# Redesigning a minibinder for a Sulfolobales HAD family hydrolase

The target was a HAD family hydrolase from Sulfolobales.

Target sequence, possibly a single domain of the protein: MKYAVWIDGVILKIDLTDILYNIYKGTPITDIPITTETFEDWKELLNIRDEIYLLSPYDEKTTKEIVNKLELNFPFISNNGKTKPSKAPYEELFRRTNWDPLNVITIGSSPLDLLSARFYDSRIKVVCIERFRDCSRYSPYLISKDMSSLINSLRRLRKI

Starting minibinder: MDLEKIMEIAEELVEELIRDEEGEEVREDLREIRRKLRKLYKEGKKEDLKWAVESIIIVAESMDSKRYRRKIDRLEELLEELEEEIERE

All the structures and changes in binding described here came from computation, not from measurement.

The first candidate put lysine in place of Glu83, a residue in the binder's fourth helix with no lasting contact with the target. Computed binding went up, and the substitution was kept. Lys83 made no lasting contact either, and the binder's Met63 eased away from the target's Tyr21, so the contacts did not explain the gain.

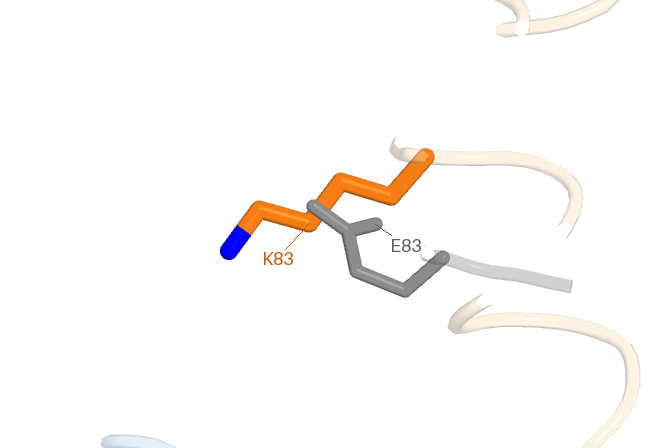
Lysine in place of Glu83, with the old side chain gray and the new one orange; target residues, blue in other close-ups, are too distant to appear. The close-ups each come from a single predicted structure, whose polar contacts are dashed; a bond that most other predictions lack is treated as absent in the text.

The next candidate had threonine in place of Asp48, valine in place of Ser55 and alanine in place of Ile58, all in the third helix. Asp48 had grazed the target's Ser122, and Ser55 its Leu115 and Arg118, while Ile58 had nestled against its Pro111, Leu115 and Tyr138. Computed binding fell sharply, and the binder could not be placed on the target with confidence. Stripping most of a side chain from that hydrophobic patch was a plausible cause, though the other substitutions may have contributed.

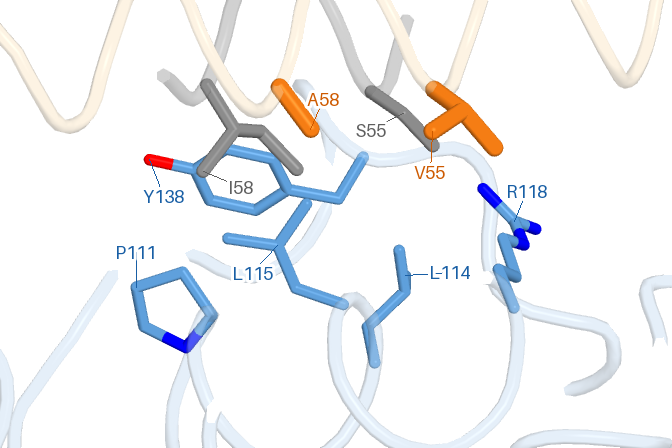
Alanine in place of Ile58 and valine in place of Ser55, with the target's Pro111, Leu115, Arg118 and Tyr138.

Working again from the Lys83 design, another candidate put proline in place of both Ile58 and Glu76, and tyrosine in place of Arg69. Ile58 had covered the hydrophobic patch, Glu76 had formed a salt bridge with the target's Arg137, and Arg69 had sat near that same positive charge. The combination was expected to hurt badly, and it yielded no reliable bound structure. Proline cannot donate the backbone hydrogen bond that a helix relies on, so the third and fourth helices may both have been disrupted.

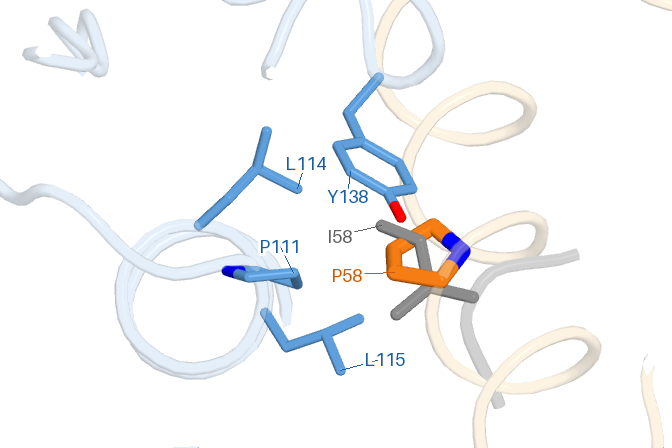
Proline in place of Ile58, with the target's Pro111, Leu114, Leu115 and Tyr138.

Then came phenylalanine in place of Ser62, a small third-helix residue resting on the target's Tyr21. Computed binding rose sharply, making this the best design so far. Phe62 still met Tyr21 and also reached the target's Thr17 and Leu112. Its broad ring probably buried nonpolar surface that serine was too short to cover.

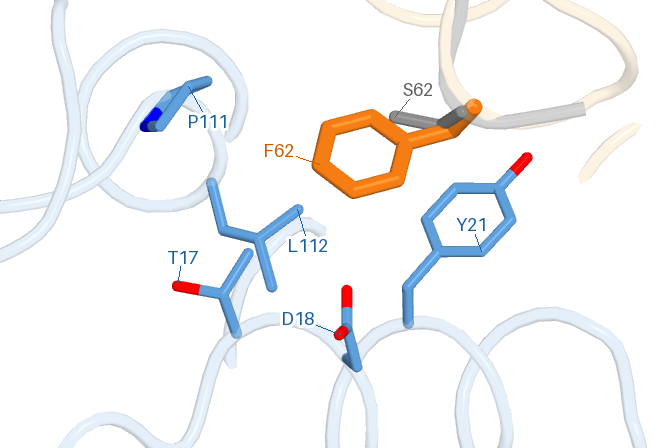
Phenylalanine in place of Ser62, with the target's Thr17, Tyr21, Pro111 and Leu112.

To that design, a candidate added glutamine in place of Ile33, threonine in place of Ser55 and methionine in place of Val59. Ile33, in the second helix, had leaned on the target's Phe119 and Val59 on its Leu115, while Ser55 had only brushed the surface. The set was expected to hurt and was dropped. Gln33 stayed on Phe119, Thr55 pressed against the target's Arg118 and Phe119, and Met59 reached its Tyr21, but the binder's Asp29, Lys50 and Trp51 lost existing contacts. The larger side chains may have shifted the fit, and a polar amide may have suited the Phe119 ring less well than isoleucine.

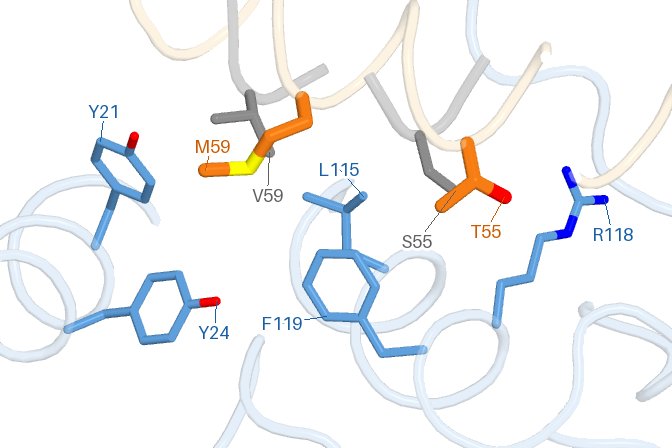
Methionine in place of Val59 and threonine in place of Ser55, with the target's Tyr21, Leu115, Arg118 and Phe119.

Isoleucine in place of Val26 came next, with aspartate in place of Glu54 and alanine in place of the lightly engaged Ser55. Val26 had lain against the target's Tyr24 and Lys25. Glu54 had formed a salt bridge with the target's Arg118, rested on its Tyr138 and hydrogen-bonded to its Ser139. Computed binding dropped steeply. Ile26 lost Lys25, and the shorter Asp54 kept only the bond to Ser139. Poorer packing around Lys25 and Tyr138 may have mattered, but no substitution could be singled out.

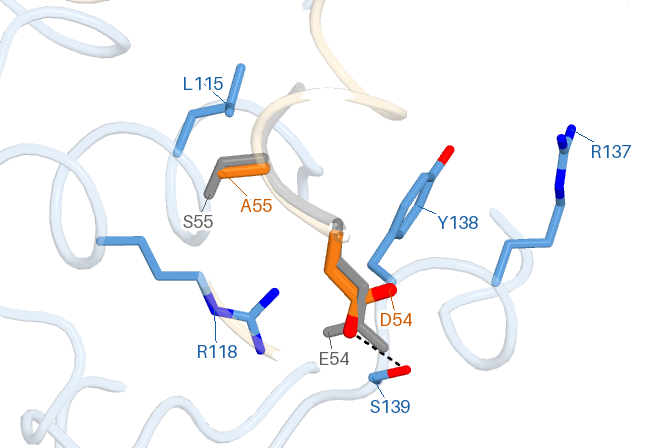
Aspartate in place of Glu54 and alanine in place of Ser55, with the target's Leu115, Arg118, Tyr138 and Ser139.

Another candidate put asparagine in place of Trp51, serine in place of Glu54 and glutamate in place of Met63. Trp51 had lain across the target's Arg118 and Ser122, Glu54 had engaged its Arg118, Tyr138 and Ser139, and Met63 had skimmed its Tyr21. Together these were expected to help, and all three were carried forward.

Asn51 hydrogen-bonded to Arg118 and the Ser122 backbone. Ser54 gave up the salt bridge but held on to Tyr138 and Ser139, while Glu63 hydrogen-bonded to Tyr21 and paired with the target's Lys25. Well-matched polar groups seemed to outweigh the loss of a large ring and a charge pair, though the credit belonged to the set.

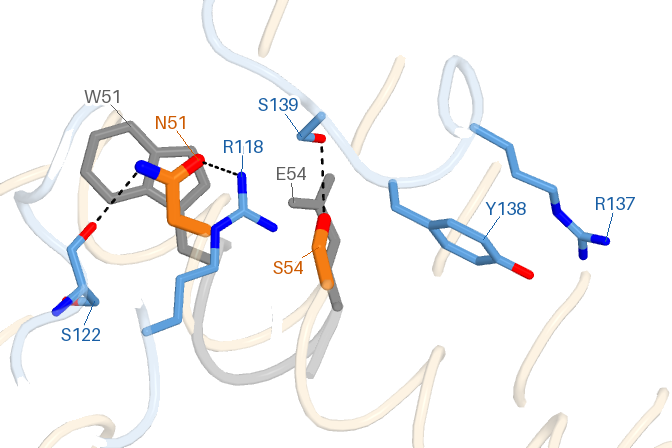
Serine in place of Glu54 and asparagine in place of Trp51, with the target's Arg118, Ser122, Tyr138 and Ser139.

Leucine in place of Lys50 altered a third-helix residue that by then scarcely reached the target's Ser139. Computed binding stayed about level, so lysine remained. Leu50 was just as marginal, which suggested that a hydrophobic side chain had little to bury there.

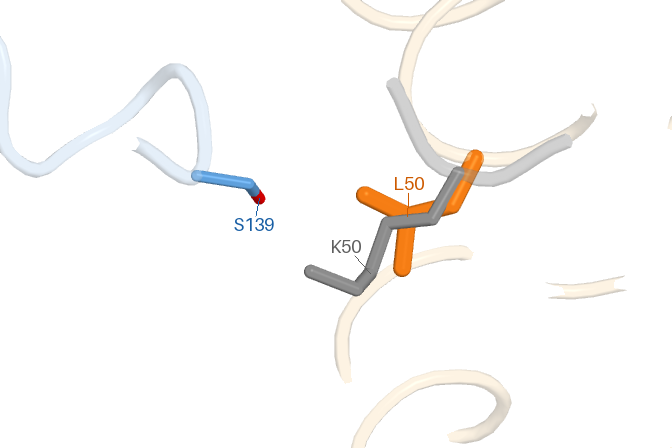
Leucine in place of Lys50, with the target's Ser139.

The following candidate had threonine in place of Glu21, glutamine in place of Glu25 and leucine in place of Glu76. Glu21, in a loop, had formed a salt bridge with the target's Lys25, as Glu76 had with its Arg137. Glu25, in the second helix, had touched the target's Tyr24 and Lys82 and hydrogen-bonded to its Ser86. Computed binding went up, and this became the best design so far.

Thr21 let go of the target, Gln25 stayed on Tyr24 and hydrogen-bonded to Lys82, and Leu76 lay against Arg137. The binder's Glu61 also picked up a hydrogen bond to the target's Tyr138. Exposed salt bridges often contribute little because water competes for both charges, which may explain why these could be traded away.

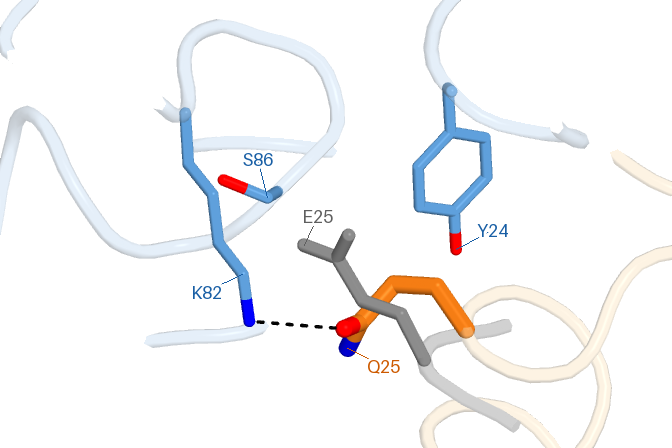
Glutamine in place of Glu25, with the target's Tyr24, Lys82 and Ser86.

Serine in place of Gly23 changed a loop residue in glancing contact with the target's Lys25. It was expected to make little difference and was not kept. Ser23 settled against Lys25 and hydrogen-bonded to its backbone, a gain perhaps offset by the loss of glycine's freedom to bend.

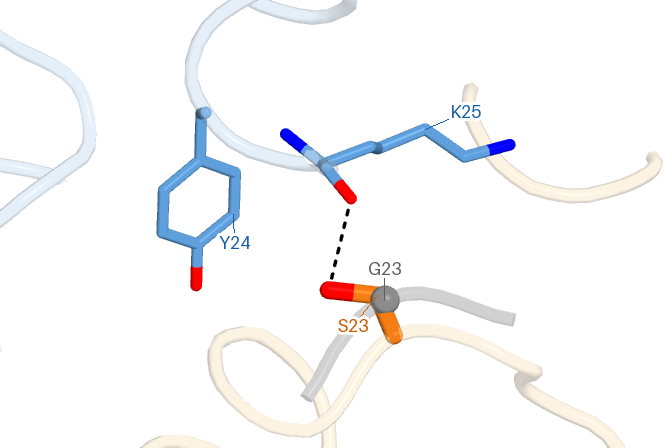
Serine in place of Gly23, with the target's Tyr24 and Lys25.

A further candidate combined alanine in place of Ser54, leucine in place of Ile57 and methionine in place of Leu78. Ser54 and Ile57 had rested on the target's Tyr138, with Ser54 also bonded to its Ser139, whereas Leu78 had no regular partner. Computed binding hardly moved, and the set was left behind. Ala54 and Leu57 still met Tyr138 and Met78 stayed clear, but the hydrogen bonds from the binder's positions 54 and 61 disappeared. Covering the tyrosine ring may have counted for more than those bonds.

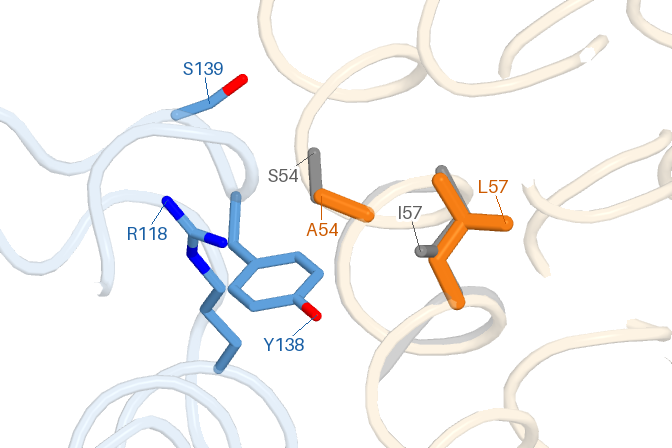
Alanine in place of Ser54 and leucine in place of Ile57, with the target's Arg118, Tyr138 and Ser139.

Next was valine in place of Asp48, which had sat against the target's Arg123. Computed binding was essentially unchanged, and aspartate stayed. Val48 touched both Arg123 and the target's Ser122, so the extra packing may have balanced the loss of a negative charge beside arginine.

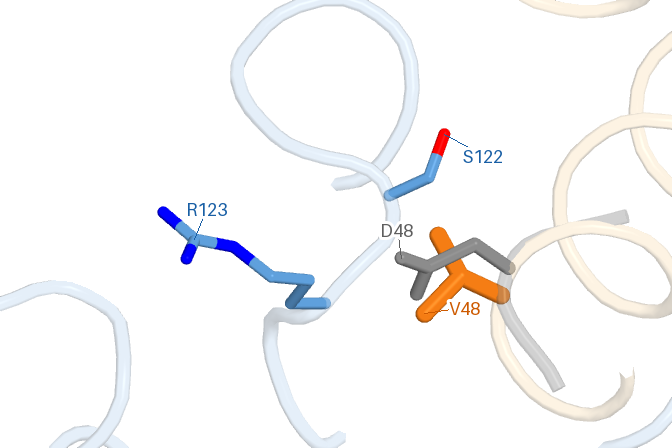
Valine in place of Asp48, with the target's Ser122 and Arg123.

Aspartate in place of Ala52 added a charge at a third-helix position with no persistent target contact. It was expected neither to help nor to hurt, and was set aside. Asp52 only skirted the target's Arg118 and Ser122, probably too loosely for a useful charge pair.

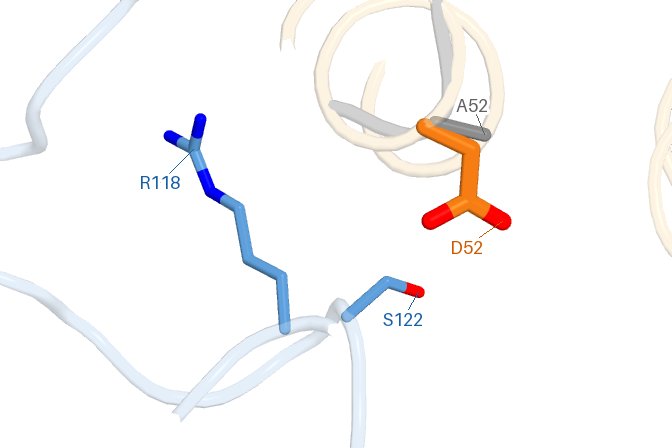
Aspartate in place of Ala52, with the target's Arg118 and Ser122.

Serine in place of Gly23 and aspartate in place of Ala52 then returned together, joined by lysine in place of Arg27. Of the old residues, only Gly23 had even brushed the target, at Lys25. Computed binding held level with the best design so far. Ser23 again bonded to the Lys25 backbone, Asp52 remained peripheral and Lys27 found no partner, so substitutions that were neutral alone appeared to stay neutral together.

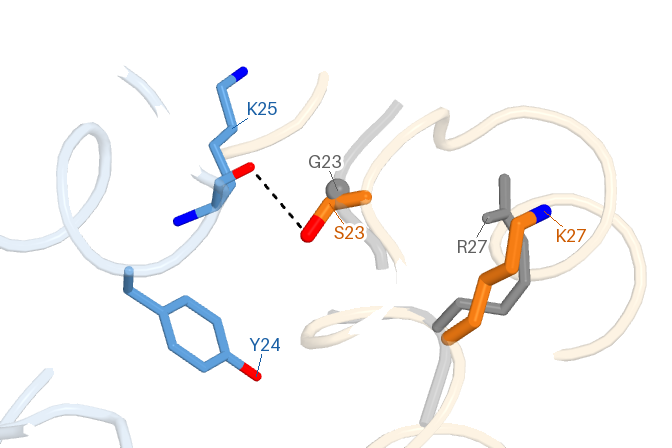
Serine in place of Gly23 and lysine in place of Arg27, with the target's Tyr24 and Lys25.

Aspartate in place of Glu89 shortened the binder's C-terminal side chain, which had no stable contact with the target. Computed binding was about the same. Asp89 also stayed off the interface and carried the same charge, which likely explained the indifference.

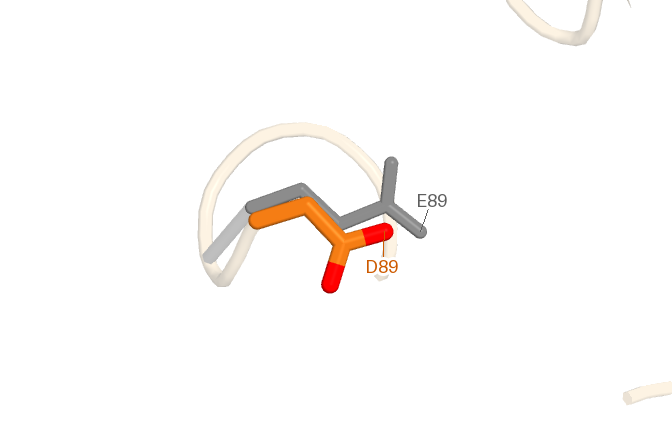
Aspartate in place of Glu89, with no target residue near enough to draw.

Another candidate put isoleucine in place of Val26, glycine in place of Asn51 and methionine in place of Ile58. Val26 had met the target's Tyr24 and Lys25, Asn51 had bonded to its Arg118 and Ser122, and Ile58 had sat among its Pro111, Leu114, Leu115 and Tyr138. Computed binding went down. Ile26 and Met58 kept the same partners, but Gly51 lost the hydrogen bonds, and the binder's Ser54 and Ile57 also shed contacts. Glycine, which lacks a side chain and tends to weaken helices, was a reasonable suspect, although it was never tried alone.

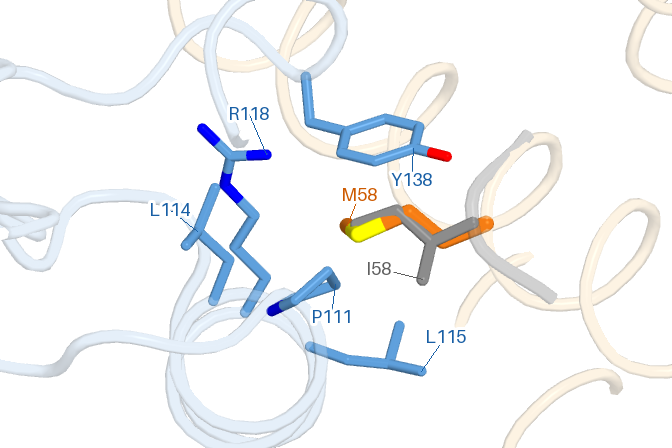
Methionine in place of Ile58, with the target's Pro111, Leu114, Leu115 and Tyr138.

Glutamate in place of Gln25 was tried with tyrosine in place of Asp29 and aspartate in place of Glu63. The old residues had hydrogen-bonded to the target's Lys82, Tyr24 and Tyr21, respectively. This candidate was expected to hurt greatly. Glu25 formed a salt bridge with Lys82, but Tyr29 touched only the target's Phe119, Asp63 hardly reached Tyr21, and the binder's Asn51 lost its hydrogen bonds too. A bulky residue at 29 and a short one at 63 may have unsettled polar contacts across the interface.

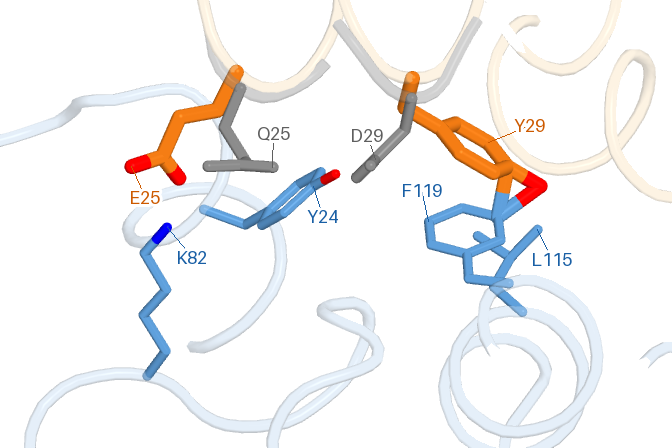
Glutamate in place of Gln25 and tyrosine in place of Asp29, with the target's Tyr24, Lys82, Leu115 and Phe119.

The best design overall carried Thr21, Gln25, Asn51, Ser54, Phe62, Glu63, Leu76 and Lys83. Its computed binding was far better than that of the starting design, and its interface was predicted with confidence.

Final minibinder: MDLEKIMEIAEELVEELIRDTEGEQVREDLREIRRKLRKLYKEGKKEDLKNAVSSIIIVAEFEDSKRYRRKIDRLLELLEELKEEIERE

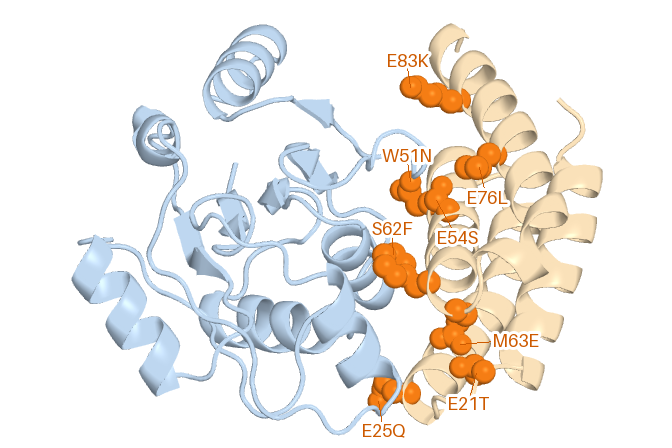
The whole final complex, with the target pale blue, the binder pale orange and the side chains that differ from the start as orange spheres.

Against this target, the predictions favored a hydrophobic center on the binder's third helix: Ile58 in the target's Pro111, Leu114, Leu115 and Tyr138 patch, Val59 on its Leu115, and positions 54 and 57 covering its Tyr138. The clearest single lesson was phenylalanine at 62, which ended up against the target's Thr17, Tyr21 and Pro111. On the second helix, Val26 and Ile33 extended the packing to the target's Tyr24 and Phe119.

Around that center, the predictions favored polar side chains with the reach to form hydrogen bonds, though this evidence came from grouped substitutions. Asn51 served the target's Arg118 and Ser122, Glu63 its Tyr21, Asp29 its Tyr24 and Gln25 its Lys82, while Glu61 and Leu76 engaged its Arg137. Binder positions 23, 48, 50, 52 and 89 tolerated what was tried. The predictions disfavored combinations that put proline or glycine in the interface helices, shrank Ile58, enlarged Val26, Asp29 or Val59, or placed aspartate at 54 or 63.